A minibinder for an FMN-dependent NADH:quinone oxidoreductase

The target is an FMN-dependent NADH:quinone oxidoreductase from Victivallales, or possibly one domain of it. Its site consists of a beta strand and the helices and loops around it, and an 87-residue minibinder lays its own first strand alongside.

Target sequence: MLQKRSQPDWRGKMKKLLHIAASPRLERSHSRRLANAFIAEFLKRNPDYRLAEIDIGAVAQPRFGEAGAAAKFKAPRELELTPAEAREWRNAQSSFEQLREADRLVVSTPMWNFSMPYHLKQWIDRVMQSGWSFGMEPGKGYVPLLGGKKALFVCACGGVYDTPEMLKLDHLRPYLRFWAEFNGLDAAVVSLEGTNLDQERLAGNEAAARSALSKLAEKF

Starting binder sequence: MKSEEEIREEAKRKVIEALRKLAPDGDVDDVYFYSFGYYYDNGKGKYYLVLRRSDGKEAVIPLESLALLKVAKRLAGSEEVKEEVKR

Folding the sequences together gives this model.
């Protein structure tokens, strides 16, 4: 006897931590490894939580191209969508629903070319829509819709961004903080910098990142 | 104690079964590996993998071990299982 289910009973009763894993490097990924350690500790401390992980770095994601852009314009105006537009819009909605249903968000990402990998921006472009993550109020403008959620960005950077000159080159973390604030997320950022440095200095930076993550897991 | 081959065969069977439920006509292009997860139940890890269609239908694959999850994740995105479902 086949029985159609929209979701298992246990998922509906549990709080959700969503992990968006943006590094295409699996076991070699510093950001994934640090995020995985944080998540394991958090889940042990919070057995009412389940992990839901979406691997946007290593697993092909739904398109959001010309058809998605058209749907973004048409859907709020209740205009008819073509089949391709409807498919891309539903896929974006599905990605957003994963975020909307989450009580906690973890994003692990490397810094590539001073910013995020395109996979992460593609995910952002799918989930960040008017009426979903943020809204509009007459007289007020943009308003956040994801209040009450906590987020953690775990970033891995080849360089070290600790001088005024280097800080001006960081186009990753300022954007992620802005994106979180704009949508109402209460965000923390923990970084492992200097992944291109010698092993001794990298080990020290990693120990510091792990210590910060462990402290955060207690309160997150 | 399951061997690596037994784990791979069990994971493959479960992934193929889920793919066939979501794509009964063999059209796996609209089905994708969506997510995976775990949680602790009385200190014991419980694992799962999710396949999804563009219309929002899902197949949740419960998995009894981390070893099964790791293999099922690799298989869910592989051409091997997609070709077998297509026949």
């Amino acid at each position: 006897m086949l029985q159609k289910r929209s979701q298992p009973d246990w998922r509906g009763k549990m709080k959700k931590l969503l992990h968006i894993a943006a590094s295409p490097r699996l076991e070699r990924s510093h950001s994934r490894r640090l995020a995985n350690a944080f998540i394991a500790e958090f889940l042990k401390r919070n057995p009412d939580y389940r992990l839901a992980e979406i691997d946007i770095g290593a697993v092909a994601q739904p398109r959001f191209g010309e058809a998605g852009a058209a749907a973004k314009f048409k859907a709020p105006r209740e205009l008819e969508l073509t089949p391709a537009e409807a498919r891309e819009w539903r896929n974006a909605q599905s990605s957003f629903e994963q975020l909307r249903e989450a009580d906690r968000l973890v994003v692990s990402t490397p810094m590539w070319n001073f910013s995020m990998p395109y996979h992460l921006k593609q995910w952002i472009d799918r989930v960040m829509q008017s009426g979903w993550s943020f809204g509009m109020e007459p007289g007020k403008g943009y308003v956040p819709l994801l209040g009450g959620k906590k987020a953690l960005f775990v970033c891995a950077c080849g360089g070290v961004y600790d001088t005024p000159e280097m800080l001006k080159l960081d186009h990753l973390r300022p954007y992620l903080r802005f994106w979180a604030e704009f949508n109402g997320l209460d965000a923390a950022v923990v970084s492992l910098e200097g992944t291109n440095l010698d092993q001794e200095r990298l080990a020290g930076n990693e120990a510091a990142a792990r210590s910060a993550l462990s402290k955060l897991a207690e309160k997150f | 104690m399951k061997s690596e081959e037994e784990i791979r065969e069990e994971a493959k069977r479960k992934v193929i079964e889920a793919l066939r439920k979501l794509a009964p006509d063999g059209d796996v292009d609209d089905v994708y590996f969506y997510s995976f997860g775990y949680y602790y139940d009385n200190g014991k890890g419980k694992y799962y993998l999710v396949l999804r269609r563009s219309d929002g239908k899902e197949a949740v694959i419960p998995l009894e071990s981390l070893a099964l999850l790791k293999v099922a994740k690799r298989l869910a995105g592989s051409e091997e299982v997609k070709e077998e479902v297509k026949r």

However plausible they look, all structures and binding effects here are computed, not measured.

In the starting model, binder F36 and Y38 pair through their backbones with target E53 and L51. To one side, binder Y39 and Y48 gather around target W10 and R50. To the other, binder Y32 and F33 meet a target loop, while Y34 reaches the helix bearing target S94 and Q98. Each trial makes replacements in the baseline, the best design so far, and is compared with it.

Trial 1 makes two replacements in the binder's first strand, Y34L/Y39M. Y34 hydrogen-bonds to the backbone of target S94 and rests against Q98, while Y39 lies against target W10, M14 and R50. Predicted affinity is far lower, and no reliable complex emerges. Both positions lose a ring and a hydroxyl, so either could be responsible.

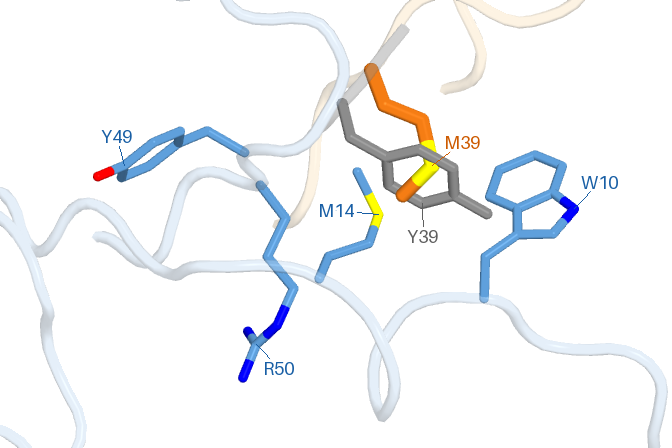
Y39M near target W10, M14 and R50, with the old side chain in gray, the new one in orange and target residues in blue. Throughout, dashed lines are the polar contacts of just the one model drawn; the discussion ignores those that don't recur across predictions.

Trial 2 is Y48F, in the binder's second strand, where the tyrosine contacts target W10 and hydrogen-bonds to R50 and the L51 backbone. The variant scores far below the baseline and cannot be placed with confidence. Phenylalanine keeps the ring and lacks only the hydroxyl, which suggests that those hydrogen bonds are an important anchor.

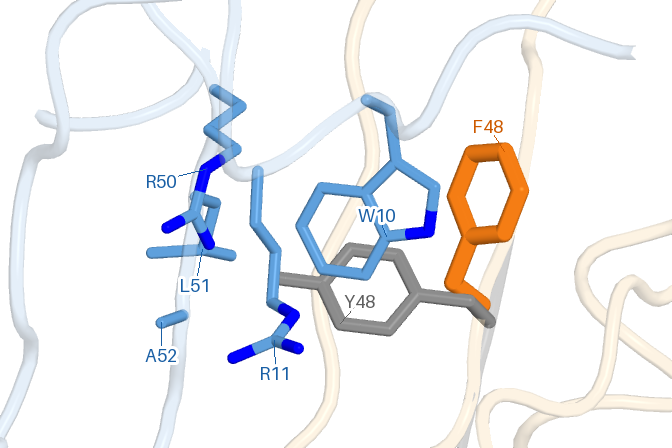
Y48F beside target W10, R50 and L51.

In trial 3, G37P replaces a first-strand glycine that only grazes target L51. This is computed to be highly unfavorable, with no dependable binding mode. The position lies between the two binder residues that pair with the target strand, and proline, with its restricted backbone and missing amide hydrogen, probably distorts that stretch.

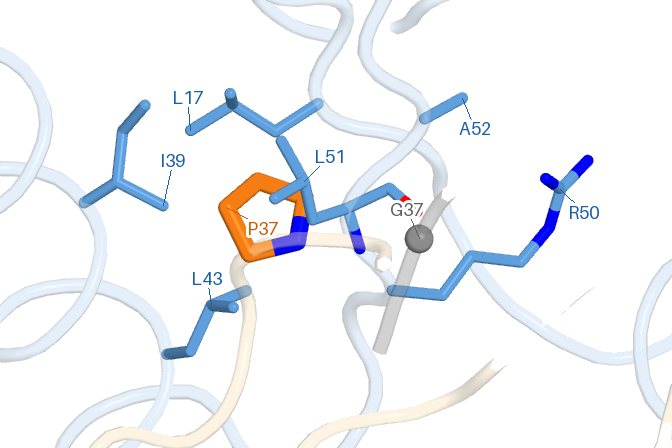
G37P overlaid on the baseline pose, near target L43, L51 and A52.

Trial 4 tests Y39I, changing the binder residue that covers target W10, M14 and R50. It is far inferior by the score, and its placement is uncertain. A broad ring likely spans these side chains better than an aliphatic group can, which would also fit the methionine in trial 1.

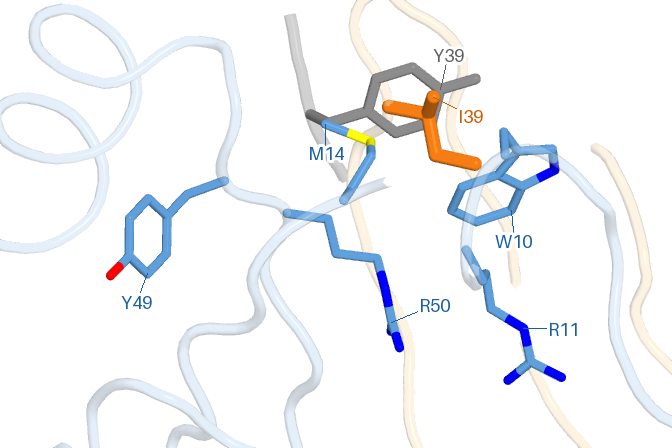
Y39I overlaid on the baseline pose, near target W10, M14 and R50.

Trial 5, Y34R/F36H, alters the tyrosine at target S94 and Q98 along with the phenylalanine that pairs with and leans on target E53. Predicted affinity is much lower, and the model settles on no convincing complex. A new charge at 34 or a more polar ring at 36 could each be costly, but their effects cannot be separated.

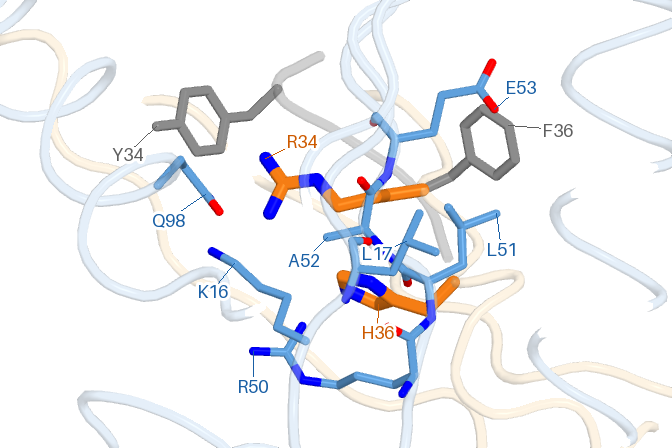
Y34R/F36H overlaid on the baseline pose, near target L51, E53 and Q98.

Trial 6 is Y34M/D55S, combining the same helix-facing position with a binder loop aspartate that just brushes target R90. The pair scores far below the baseline and gives no trustworthy pose. Methionine cannot reproduce the tyrosine's side-chain hydrogen bond, though losing the aspartate might also unsettle the loop.

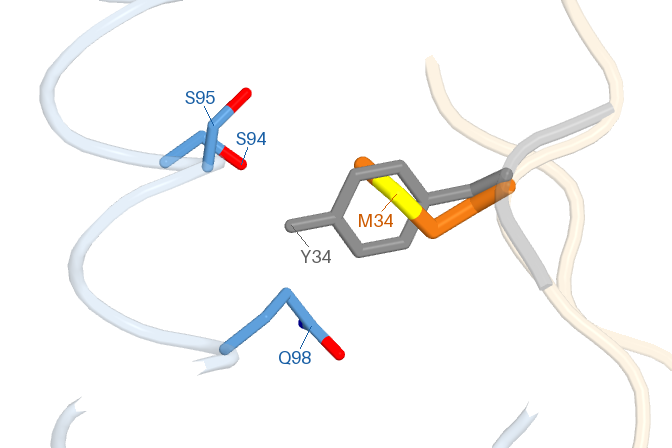
Y34M beside target S94, S95 and Q98.

Trial 7 makes F36Q alone, at the binder residue lying across from target E53. The replacement is computed to be strongly unfavorable, leaving the binder's position unresolved. Glutamine has the same backbone groups for strand pairing, so the ring itself seems to matter, perhaps by covering the aliphatic part of E53 or steadying the binder's strand.

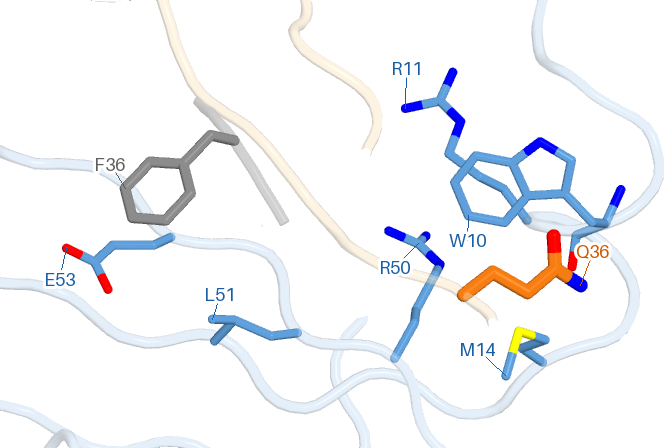
F36Q overlaid on the baseline pose, near target R50, L51 and E53.

Trial 8 is D30P/Y34H. Binder D30 sits in a loop in marginal contact with target R87, and Y34 engages target S94 and Q98. Predicted affinity is lower. P30 has no consistent partner, and H34 gives up the helix contacts and merely skims target E53, although binder R52 gains a salt bridge to target E101. Histidine may be unable to reach as tyrosine does, but the proline could share the blame.

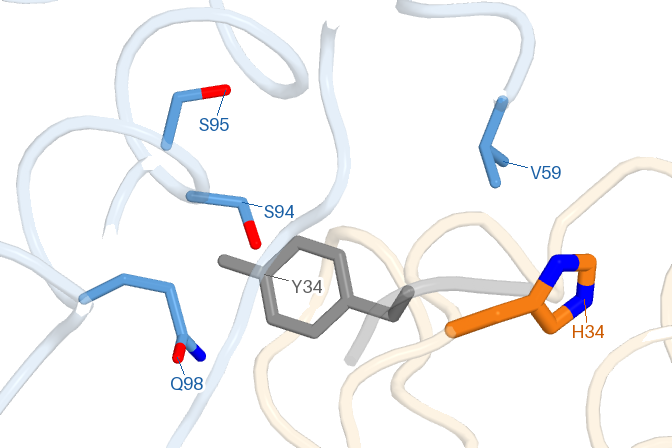
Y34H near target V59, S94 and Q98.

Trial 9, S35Y/S54Y, enlarges two binder serines. S35, in the first strand, lightly touches target E53, I54 and Q98, while S54, in a loop, makes a backbone hydrogen bond to target R90. Predicted affinity is essentially unchanged, so the starting design remains the baseline. Y35 now lies against target A52, I54 and Q98, and Y54 keeps the hydrogen bond while meeting target P62, R87 and N91. Binder R74 also gains a salt bridge to target E27. The contacts do not explain why this brings no gain.

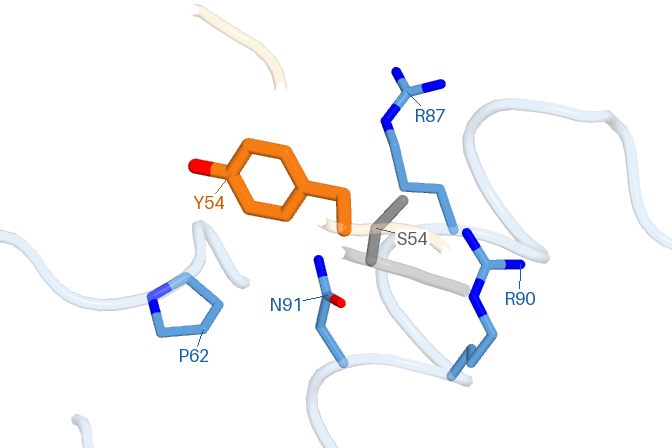
S54Y among target P62, R87, R90 and N91.

Trial 10, Y34G/F36Q, removes the side chain that reaches target S94 and Q98 and replaces the ring over target E53. By the score it is far inferior, with no credible bound arrangement. F36Q alone is enough for such a loss, so little can be concluded about the glycine.

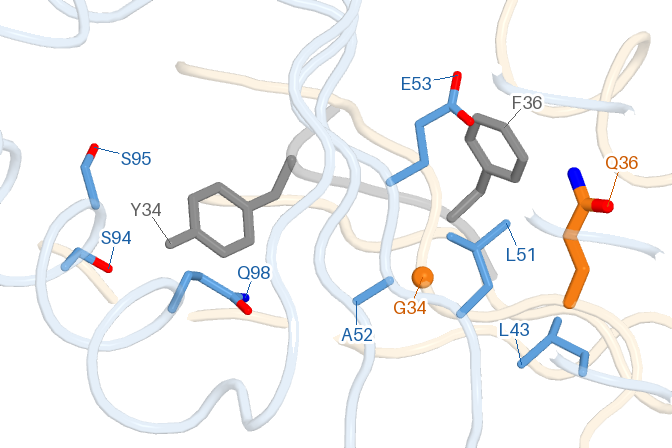
Y34G/F36Q overlaid on the baseline pose, near target E53, S94 and Q98.

In trial 11, F33I replaces the first-strand phenylalanine that rests on V59 in the target loop. Predicted affinity is far higher, and this variant becomes the baseline. I33 still contacts V59, and binder F36 now also reaches target D55. A compact, beta-branched side chain suits a strand and may fit the valine more snugly, letting neighboring residues settle against the target.

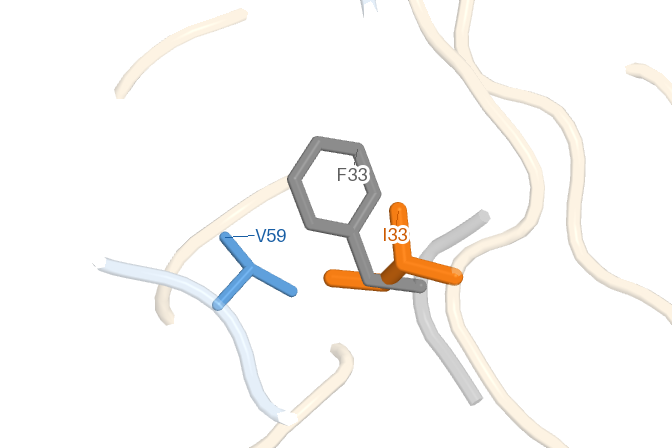
F33I beside target V59.

Trial 12 adds Y34K with I33 in place. Here the tyrosine lies against target S94 and Q98 and has a backbone-involving hydrogen bond with each. The variant scores far below the baseline, and no clear docking geometry results. A flexible, positively charged side chain may be poorly suited to this spot, consistent with the arginine variant in trial 5.

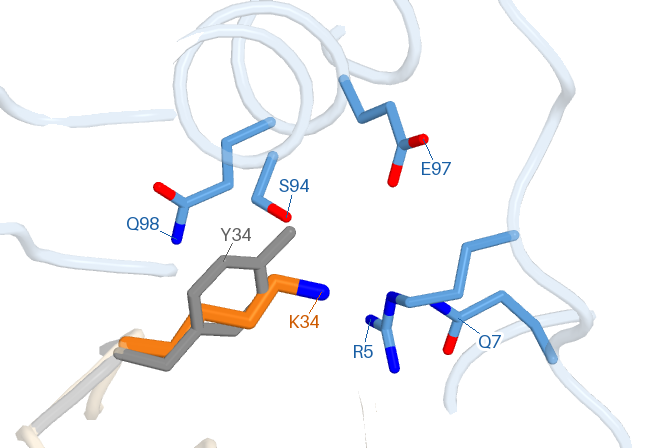
Y34K overlaid on the baseline pose, near target S94, E97 and Q98.

Trial 13 is Y34Q/G45I, changing the tyrosine at target S94 and Q98 and a second-strand glycine with no persistent target contact. The combination is computed to be favorable, and both replacements join I33 in the baseline. Q34 hydrogen-bonds to S94 and lies against Q98. Binder R52 loses its salt bridge to target E97, but gains a hydrogen bond to target N91 and packing against S94. Glutamine may offer a neutral polar group with suitable reach. I45 still has no steady partner on the target but could stabilize the binder's strand, so neither replacement can take sole credit.

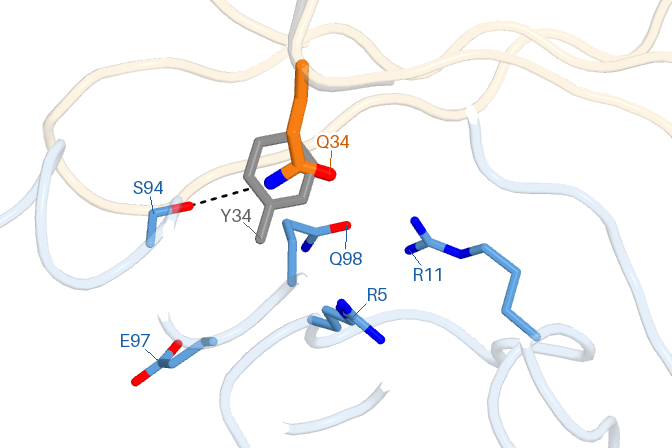
Y34Q beside target S94, E97 and Q98.

Trial 14 makes S35I, at the binder serine in glancing contact with target E53, I54 and Q98. It is inferior by the score and is not kept. I35 presses against target A52, I54 and Q98, and the binder shifts. Binder V31 picks up target P62 and N91, and I33 moves from target V59 to S94, while binder Y32 and Q34 lose their packing with P62 and Q98, respectively. The branched side chain seems to fit at the expense of its neighbors. Size alone is an unlikely cause, since tyrosine is tolerated here in trial 9, albeit in a different background.

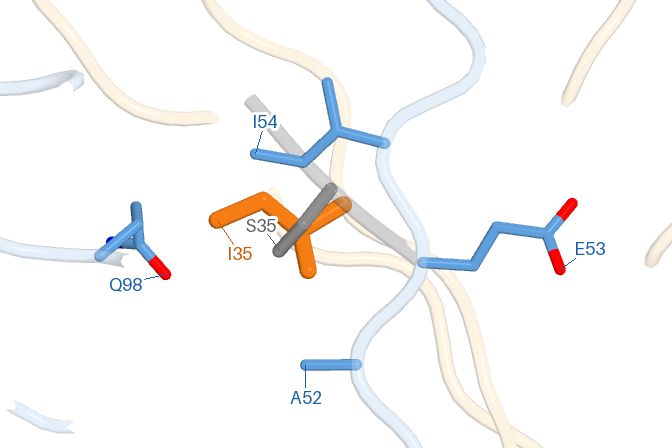
S35I among target A52, E53, I54 and Q98.

Trial 15 is F36N/G37I. Binder F36 pairs with target E53 and covers both E53 and D55, while G37 scarcely reaches target L51. Predicted affinity is far lower, and the complex cannot be modelled reliably. Losing the ring is a likely cause, as with F36Q, though added bulk at 37 may also crowd the paired strands.

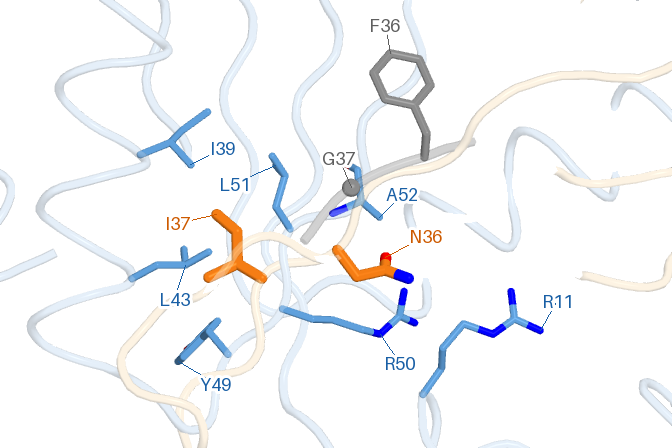
F36N/G37I overlaid on the baseline pose, near target L43, L51 and A52.

The best design of the series is that of trial 13, carrying F33I/Y34Q/G45I. It scores far above the start, and its interface is predicted with confidence.

Final binder sequence: MKSEEEIREEAKRKVIEALRKLAPDGDVDDVYIQSFGYYYDNGKIKYYLVLRRSDGKEAVIPLESLALLKVAKRLAGSEEVKEEVKR

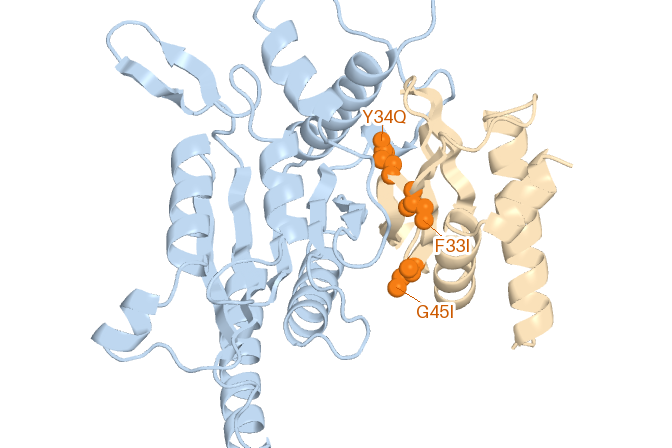
The final complex, with the target in pale blue, the binder in pale orange and the F33I/Y34Q/G45I side chains as orange spheres.

For this target, the predictions favor a binder strand that pairs with target L51 and E53 through positions 38 and 36. Around it they favor phenylalanine at 36 over target E53 and D55, tyrosine at 39 against target W10, M14 and R50, and tyrosine at 48 with its hydroxyl intact. Isoleucine is preferred to phenylalanine at 33, opposite target V59. Position 34 appears to want a neutral side chain that hydrogen-bonds to target S94, either tyrosine or glutamine, the latter tested only alongside I45. Binder Y32, Y38 and Y40 supply further packing, and R52, S54 and E58 add polar contacts, though none of these is varied on its own.

The predictions disfavor proline within the paired strand, smaller polar residues at 36, aliphatic residues at 39, positive charge at 34, and isoleucine at 35, where new contacts come at the cost of existing ones.